Learning from computed variants of a minibinder against a bacterial transcriptional regulator

The target was a predicted transcriptional regulator from the bacterium Chthonomonas calidirosea, and the sequence shown may be only one domain of it. Proteins of this class help control which genes are read. The site was rich in positive charge, with Lys12, Arg18, Lys22, Lys54, Lys61 and Arg64. Among these lay the greasier surfaces of Ala16, Tyr19, Ile23 and Leu60, with Thr15 and Ser13 close by. All structures and effects here were computed, not measured: each effect came from comparing a structure prediction model's interface scores for two designs.

Target sequence: MRIGELAKRTGKSVTAIRYYEKIGLLAEPRRTESGYRDFDTDVIERIRFIVRAKELGFSLKEIRVVLALHDRGIAPCDRVSKMIQKKIERLDNRIAQLQARRTALQEGLFLWQNHGRTDASFCSIISHSTLVQTSESNMDRV

Starting minibinder sequence: QHRIEFTLEGAERAARLAAKLISNEAGKDATVSADGATLSITITDKGKEKLADLLAKLYKSPELPPFVIDQIADEVLP

This is the structural model for those sequences.
Amino acid sequence: MRIGELAKRTGKSVTAIRYYEKIGLLAEPRRTESGYRDFDTDVIERIRFIVRAKELGFSLKEIRVVLALHDRGIAPCDRVSKMIQKKIERLDNRIAQLQARRTALQEGLFLWQNHGRTDASFCSIISHSTLVQTSESNMDRV
Amino acid sequence: QHRIEFTLEGAERAARLAAKLISNEAGKDATVSADGATLSITITDKGKEKLADLLAKLYKSPELPPFVIDQIADEVLP
């Protein structure tokens, strides 16, 4: 099929499909006698895979690894599982960091509300809370 | 012509560099500015082809963080 039909069937722009080709996510297509790109229908599923993997937060480099295994006839399940475990771990770490920040802000706000408002000390909330410290100073406060 | 605006979260220096690289590559076919980490791009179909060529080069020899390259491609080459 020509690139225009492929774009319609996948919902990707012609320019996006050509970009994927240039960076090696798609195999270089055959050419017609007139020189036009001629794509096999299996490329539709490949583009749909790329789109879905990006929606799950895979980088184009990670997607390229999975596609390379597939092209070699190697089941990518173990590699994909490890990639997902790593993404979950990164997300868990980010959630923990955001929760720690939220807790530090709540603590700072509680201290400000209970020790009064002074003209001198808007900055004391920030200076007192030490938002980016690891470990031990926060334990002494509770 | 297409007008696109998006923010490259936490990447103000990369946004400025991306604006320079895109402007140099696309010439008259794109107008690009960076305000902090926010890119504003007005681009023709011909400019999109030039951008795709630039992003493919950057993919192989990065001058920008990979997530910046990916986000520019997603926003401008849907």
């Amino acid at each position: 099929m020509r690139i225009g039909e492929l774009a319609k069937r996948t919902g990707k722009s012609v320019t996006a499909i050509r970009y994927y080709e240039k960076i090696g996510l798609l195999a270089e297509p055959r050419r017609t006698e007139s020189g036009y790109r001629d794509f096999d229908t299996d490329v539709i599923e490949r583009i749909r895979f790329i789109v879905r993997a990006k929606e799950l937060g895979f980088s184009l480099k990670e997607i390229r690894v999975v596609l390379a295994l597939h092209d070699r006839g190697i089941a990518p399940c173990d590699r994909v599982s490890k990639m997902i475990q790593k993404k979950i771990e990164r997300l868990d770490n980010r959630i923990a960091q955001l929760q720690a920040r939220r807790t530090a802000l709540q603590e700072g706000l509680f201290l400000w509300q209970n020790h009064g408002r002074t003209d001198a000390s808007f900055c004391s909330i920030i200076s007192h809370s030490t938002l980016v410290q690891t470990s031990e100073s926060n334990m002494d406060r509770v | 012509q297409h007008r696109i605006e998006f923010t490259l979260e936490g990447a103000e220096r990369a946004a400025r560099l991306a604006a320079k690289l895109i402007s140099n590559e696309a010439g008259k076919d794109a107008t690009v500015s960076a305000d902090g980490a926010t890119l504003s791009i007005t681009i023709t179909d011909k400019g999109k082809e030039k951008l795709a060529d630039l992003l493919a080069k950057l993919y192989k020899s990065p001058e920008l963080p990979p997530f910046v390259i990916d986000q520019i491609a997603d926003e401008v080459l849907p």

In the starting model, helix 2 of the binder supplied Glu49 and Asp53, which formed salt bridges with the target's Arg18 and Lys22. Leu55 and Tyr59 on the same helix made nonpolar contacts. Helix 3 added Asp70, Ala73 and Asp74, and the tail after it added Leu77 and Pro78. This design was the first parent.

The first variant was Asp53Gln/Lys60Met/Asp74Asn. In the parent, Asp53 and Asp74 formed salt bridges with the target's Lys22 and Lys54, while Lys60 only grazed Lys22. The variant was predicted to bind much worse, and the parent stayed. The model no longer placed the binder with confidence. Two negative charges facing lysines were gone, which probably hurt, though the three changes cannot be separated.

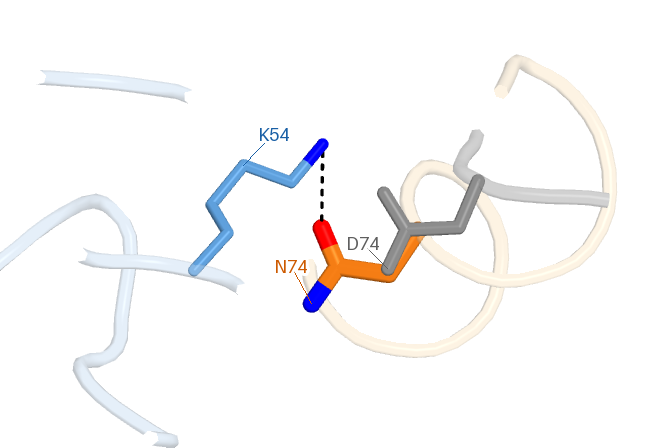
Close-up of Asp74Asn near the target's Lys54, with the old side chain in gray, the new one in orange and the target's residue in blue. Dashes in these pictures mark polar contacts in a single prediction; only those that persist from model to model count as bonds in the text.

Next came Leu55Val, on helix 2, where the leucine packed against the target's Tyr19. This single change was predicted to be very harmful, so Leu55 was kept. No reliable pose remained to inspect. Valine is also nonpolar, but it is shorter and branches right beside the backbone, so side-chain shape may matter here.

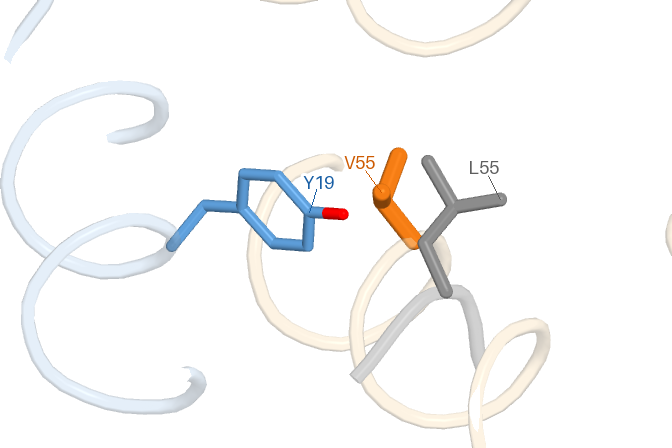
Close-up of Leu55Val near the target's Tyr19, with the variant laid onto the parent's pose.

The variant Ala52Val/Ala73Trp/Asp74Asn changed two small residues and one acid. Ala52 lightly touched the target's Thr15 and Tyr19, Ala73 packed on Tyr19, and Asp74 paired with Lys54. The predicted effect was strongly negative, and the parent was unchanged. Confidence in the binding pose was lost. Added bulk beside Tyr19 and a lost charge are both plausible causes, and the model does not say which dominated.

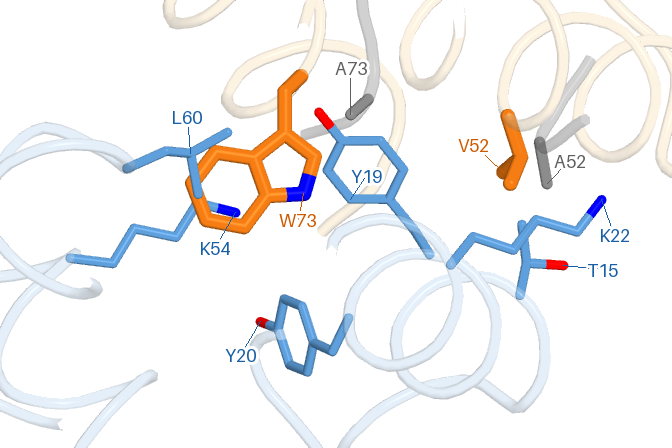
Close-up of Ala73Trp and Ala52Val, with the target's Thr15, Tyr19, Tyr20, Lys22, Lys54 and Leu60.

Lys48Ser/Ala52Phe/Leu77Ala followed. Lys48 brushed the target's Thr15, Ala52 touched Thr15 and Tyr19, and Leu77, in the tail, packed on Thr15, Ala16 and Tyr19. The variant was expected to be a much weaker binder and was dropped. It had no dependable pose. Alanine offers far less nonpolar surface than leucine, a likely contributor, but the other two changes may share the blame.

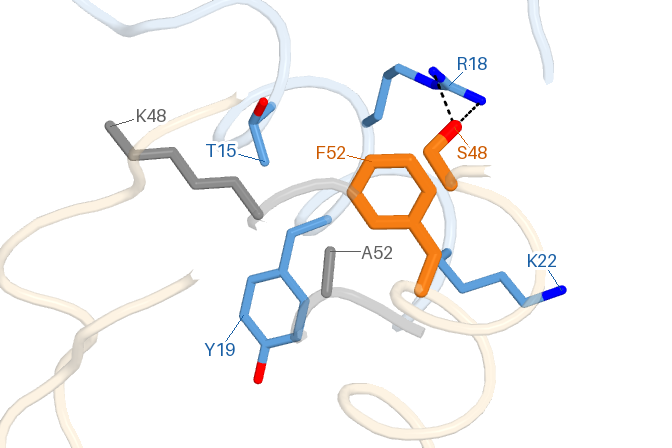
Close-up of Ala52Phe and Lys48Ser, with the target's Thr15, Arg18, Tyr19 and Lys22.

In Glu49Gln/Ala56Leu/Pro78Tyr, the parent's Glu49 hydrogen-bonded to the target's Thr15 and formed a salt bridge with Arg18. Ala56 packed on Lys22, and the backbone of Pro78 hydrogen-bonded to Lys12. The combination was predicted to be highly deleterious, and none of it was carried forward. The model gave no trustworthy placement. Glutamine is neutral and cannot form the salt bridge with Arg18, which may explain part of the loss.

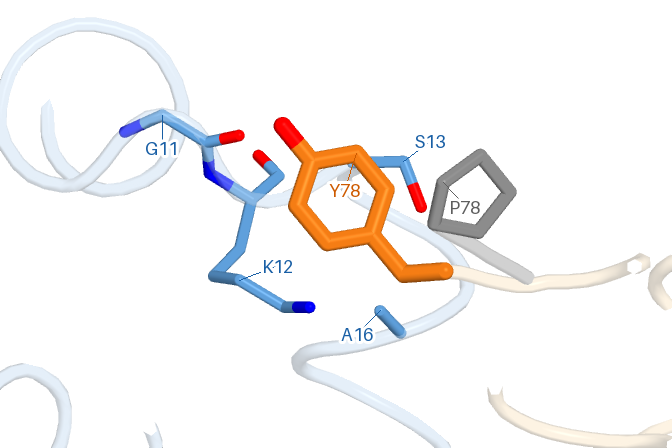
Close-up of Pro78Tyr near the target's Gly11, Lys12, Ser13 and Ala16, with the variant laid onto the parent's pose.

Lys60Glu reversed a charge at a helix 2 position that only skimmed the target's Lys22. It was predicted to bind worse, a plain loss rather than a large one, and Lys60 stayed. The new side chain had no confidently modelled contacts. An acid might have been expected to suit so basic a surface, so the contacts leave this result unexplained.

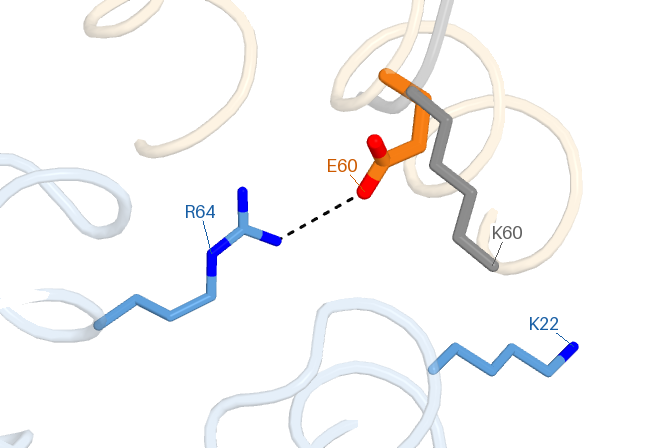
Close-up of Lys60Glu, with the target's Lys22 and Arg64.

Lys48Gln/Tyr59Trp/Asp74Glu came next. Lys48 lightly met the target's Thr15, Tyr59 packed on Ile23 and Arg64, and Asp74 formed its salt bridge with Lys54. The predicted effect was negative and large, so the parent held. Again the pose was uncertain. Glutamate keeps the charge of aspartate but is longer, and tryptophan is bulkier than tyrosine, so poor fit is a possible reason at either position.

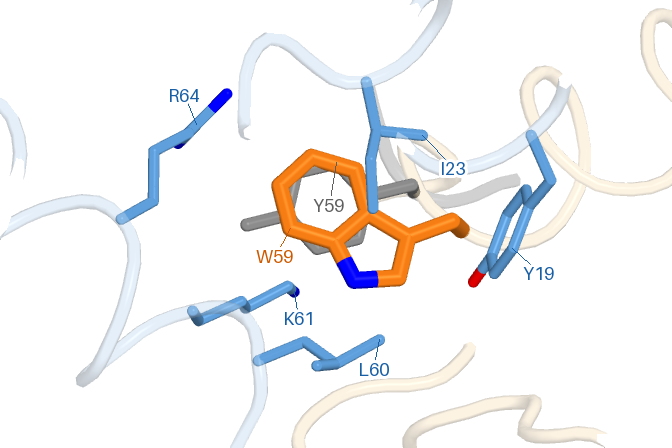
Close-up of Tyr59Trp, with the target's Tyr19, Ile23, Leu60, Lys61 and Arg64.

Tyr59Gln altered the same aromatic residue alone, replacing its packing on the target's Ile23 and Arg64. It was predicted to be severely harmful, and Tyr59 remained. The model could not settle on a pose. Glutamine is polar and has no ring, so it probably could not replace the aromatic contact.

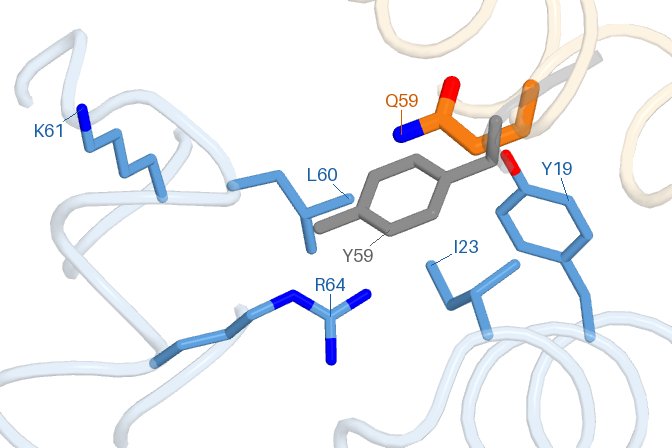
Close-up of Tyr59Gln, with the target's Tyr19, Ile23, Leu60, Lys61 and Arg64.

Leu77Phe exchanged one nonpolar tail residue for another, at the position packing on the target's Thr15, Ala16 and Tyr19. This change was predicted to be helpful, and Phe77 became part of the new parent. The phenylalanine packed on the same three residues. Its larger, aromatic side chain likely filled that contact better.

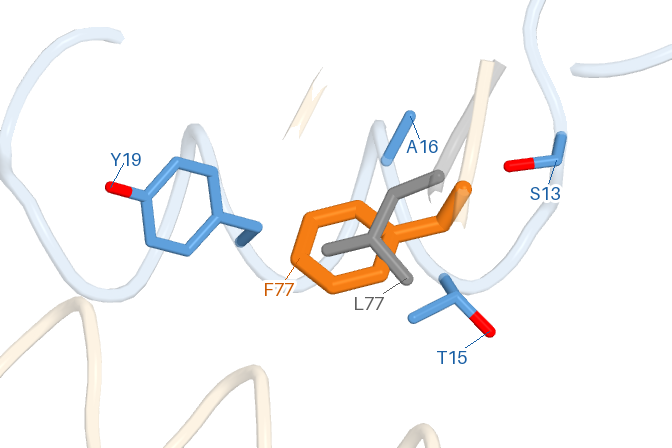
Close-up of Leu77Phe, with the target's Ser13, Thr15, Ala16 and Tyr19.

On this parent came Ala52Leu/Leu55Lys/Tyr59Glu, all on helix 2. Ala52 and Leu55 both packed on the target's Tyr19, while Tyr59 now packed on Ile23, Leu60 and Lys61. The variant was expected to be a far weaker binder, and the parent was retained. No firm pose was found. Charged side chains had replaced two nonpolar contacts, a likely cost, although the effect of Ala52Leu remains hidden.

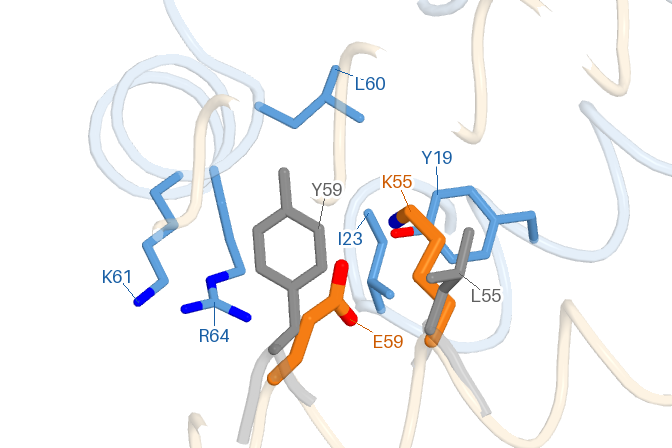
Close-up of Tyr59Glu and Leu55Lys near the target's Tyr19, Ile23, Leu60, Lys61 and Arg64, with the variant laid onto the parent's pose.

Ser23Ala/Ala26Leu/Tyr59Phe joined two helix 1 changes, at positions without steady target contact, to a change at the Tyr59 contact with the target's Ile23, Leu60 and Lys61. Together they were predicted to be beneficial, and all three entered the parent. Phe59 kept those contacts, added packing on Arg64, and its backbone hydrogen-bonded to Lys61. Ala56 also came to pack on Tyr19. Phenylalanine keeps the ring without the hydroxyl, which may suit this greasy contact, but the helix 1 changes could have contributed.

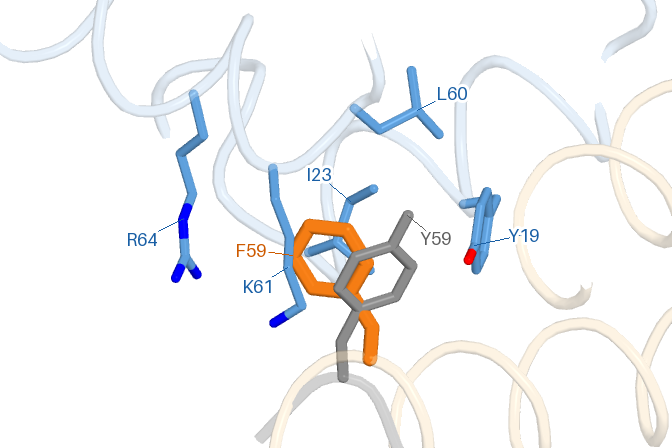
Close-up of Tyr59Phe, with the target's Tyr19, Ile23, Leu60, Lys61 and Arg64.

Phe59Ala then removed that ring, which packed on the target's Ile23, Leu60, Lys61 and Arg64. It was predicted to bind much worse, so Phe59 stayed. Ala59 made no steady contact, and the backbone hydrogen bond to Lys61 disappeared. Packing by Ala56 on Tyr19 and by Pro66 on Lys61 was also lost, while Ala52 gained a contact with Lys22. Loss of the large nonpolar side chain is the likely main cause.

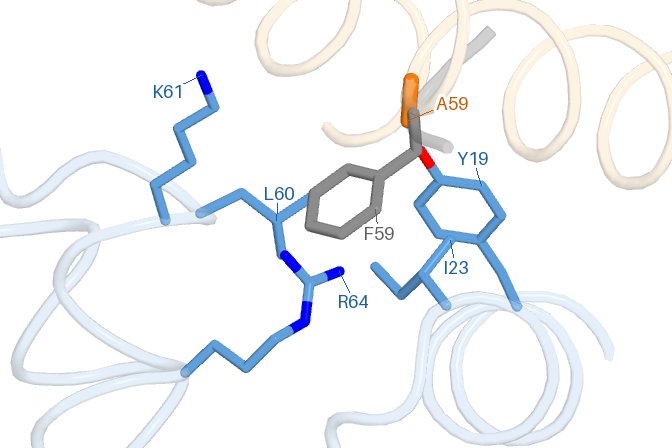
Close-up of Phe59Ala, with the target's Tyr19, Ile23, Leu60, Lys61 and Arg64.

Asn24Asp/Lys60Glu/Pro62Gly combined a helix 1 change away from the target with two changes nearer to it. In this parent Lys60 had no steady contact, and Pro62 only grazed the target's Lys61. The predicted effect was positive, and all three changes were carried forward. Glu60 formed a salt bridge with Arg64, and Ala52 packed on Tyr19, although Ala56 lost Lys22 and Pro66 lost Lys61. The new charge pairing probably helped, but Lys60Glu had been unfavorable alone in the starting design, so its value may depend on its surroundings.

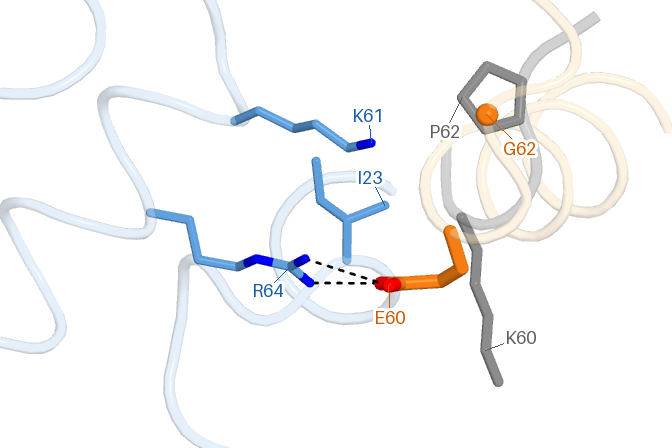
Close-up of Lys60Glu and Pro62Gly, with the target's Ile23, Lys61 and Arg64.

Leu55Ile returned to the leucine packing on the target's Tyr19. The swap was predicted to be strongly deleterious, and Leu55 was kept. Isoleucine still packed on Tyr19. Ala52 lost its contact there, while Ala56 gained one with Lys22. Isoleucine matches leucine in size but, like valine, branches beside the backbone, so shape again seems the better explanation.

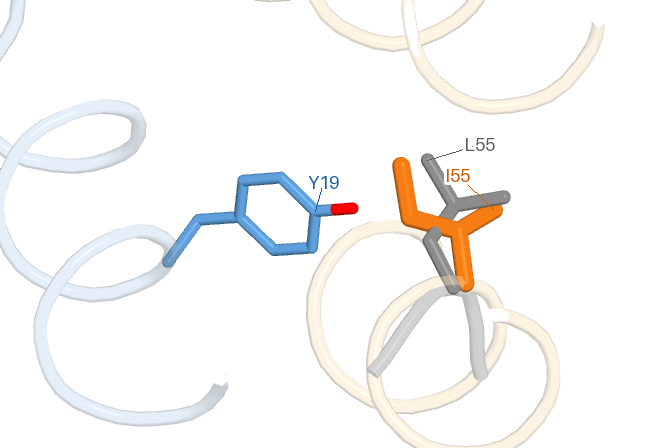
Close-up of Leu55Ile near the target's Tyr19.

Glu60Arg/Gln71Arg/Phe77His altered the salt bridge with the target's Arg64, a helix 3 residue without steady contact, and the tail's packing on Thr15, Ala16 and Tyr19. The variant was predicted to bind far worse and was set aside. Arg60 hydrogen-bonded to the backbone of Lys22 instead of pairing with Arg64, and His77 no longer reached Tyr19, nor did Ala52. More positive charge against a basic surface was probably unfavorable, but the separate contributions are unknown.

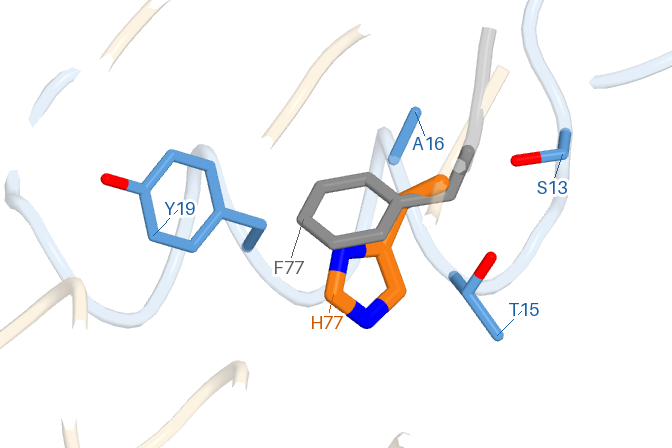
Close-up of Phe77His, with the target's Ser13, Thr15, Ala16 and Tyr19.

Glu12Gln removed a charge on helix 1, where the parent's side chain had no steady contact with the target. It was predicted to be neutral, and the parent kept Glu12. Gln12 made no steady contact either, which fits the negligible effect.

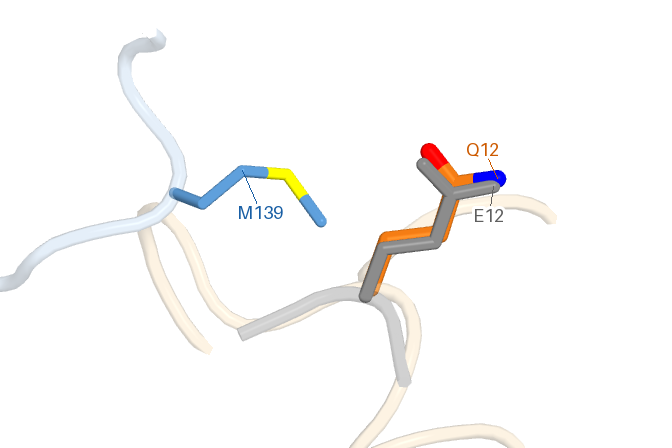
Close-up of Glu12Gln near the target's Met139.

In Leu55Glu/Phe67Tyr/Phe77Leu, Leu55 packed on the target's Tyr19 and Phe77 on Thr15, Ala16 and Tyr19, while Phe67 on helix 3 had no steady contact. The predicted effect was very damaging, and the parent stood. The modelled pose was not reliable. A charged residue in place of Leu55 is a likely contributor, though not an isolated one.

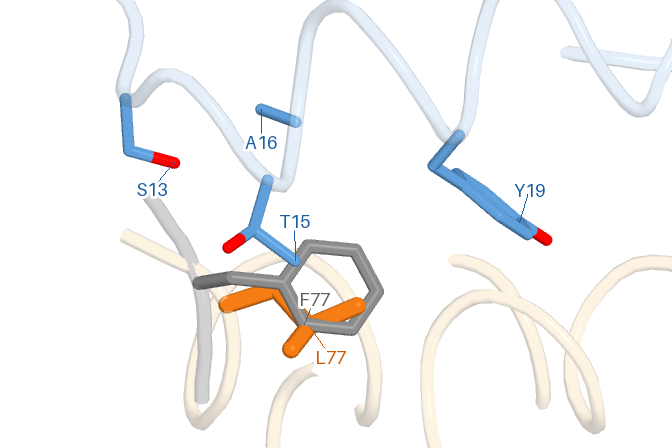
Close-up of Phe77Leu near the target's Ser13, Thr15, Ala16 and Tyr19, with the variant laid onto the parent's pose.

Phe77Leu also appeared alone, at the same tail contact with the target's Thr15, Ala16 and Tyr19. It was expected to be a weaker binder, by a plain margin, so Phe77 remained. Leu77 packed only on Thr15, and the backbone hydrogen bond between Pro78 and Ser13 was lost, while Ala56 gained packing on Lys22. The smaller, non-aromatic side chain probably covered less of the site.

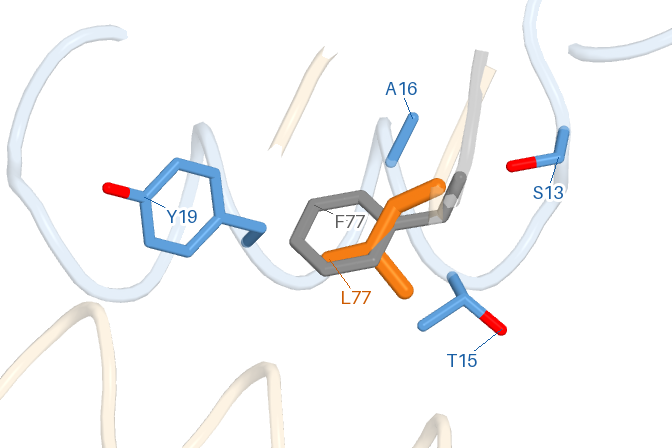
Close-up of Phe77Leu, with the target's Ser13, Thr15, Ala16 and Tyr19.

The best design overall was therefore the parent carrying Ser23Ala, Asn24Asp, Ala26Leu, Tyr59Phe, Lys60Glu, Pro62Gly and Leu77Phe. It was predicted to bind far better than the starting design, with a confidently modelled interface.

Final minibinder sequence: QHRIEFTLEGAERAARLAAKLIADELGKDATVSADGATLSITITDKGKEKLADLLAKLFESGELPPFVIDQIADEVFP

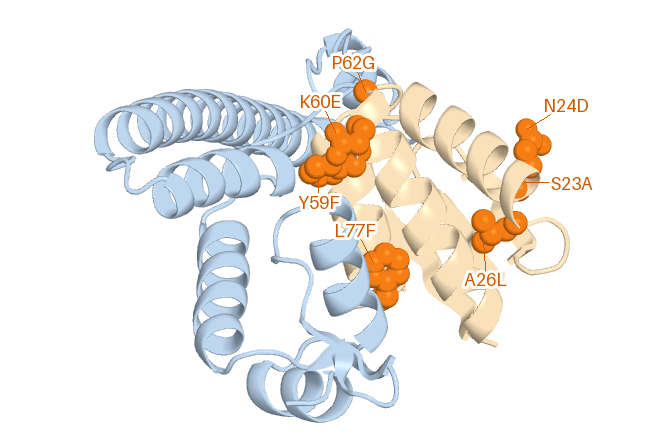
The whole final complex, with the target in pale blue, the binder in pale orange and the side chains that differ from the start as orange spheres.

For this target, the predictions favored a nonpolar core ringed by acids. Position 55 called for leucine: valine and isoleucine each failed alone, and lysine and glutamate failed in combinations. Position 59 needed a large aromatic residue. Phenylalanine did well alongside other changes, glutamine and alanine were poor alone, and tryptophan was never isolated. At position 77, phenylalanine was favored over leucine in both direct comparisons, while alanine and histidine appeared only in unfavorable groups.

Acids at 49, 53 and 74 suited the target's Arg18, Lys22 and Lys54. Replacing them always accompanied a large predicted loss, but never alone, and even glutamate at 74 came in a poor combination. Glutamate at 60 could pair with Arg64, yet its benefit seemed to depend on context. Alanines at 52 and 73 sat close to Tyr19, and larger residues there appeared only in unfavorable groups, so bulk is a risk rather than a proven fault. The predictions advise against polar or charged replacements in the nonpolar core, and against giving up acids that face the target's basic residues.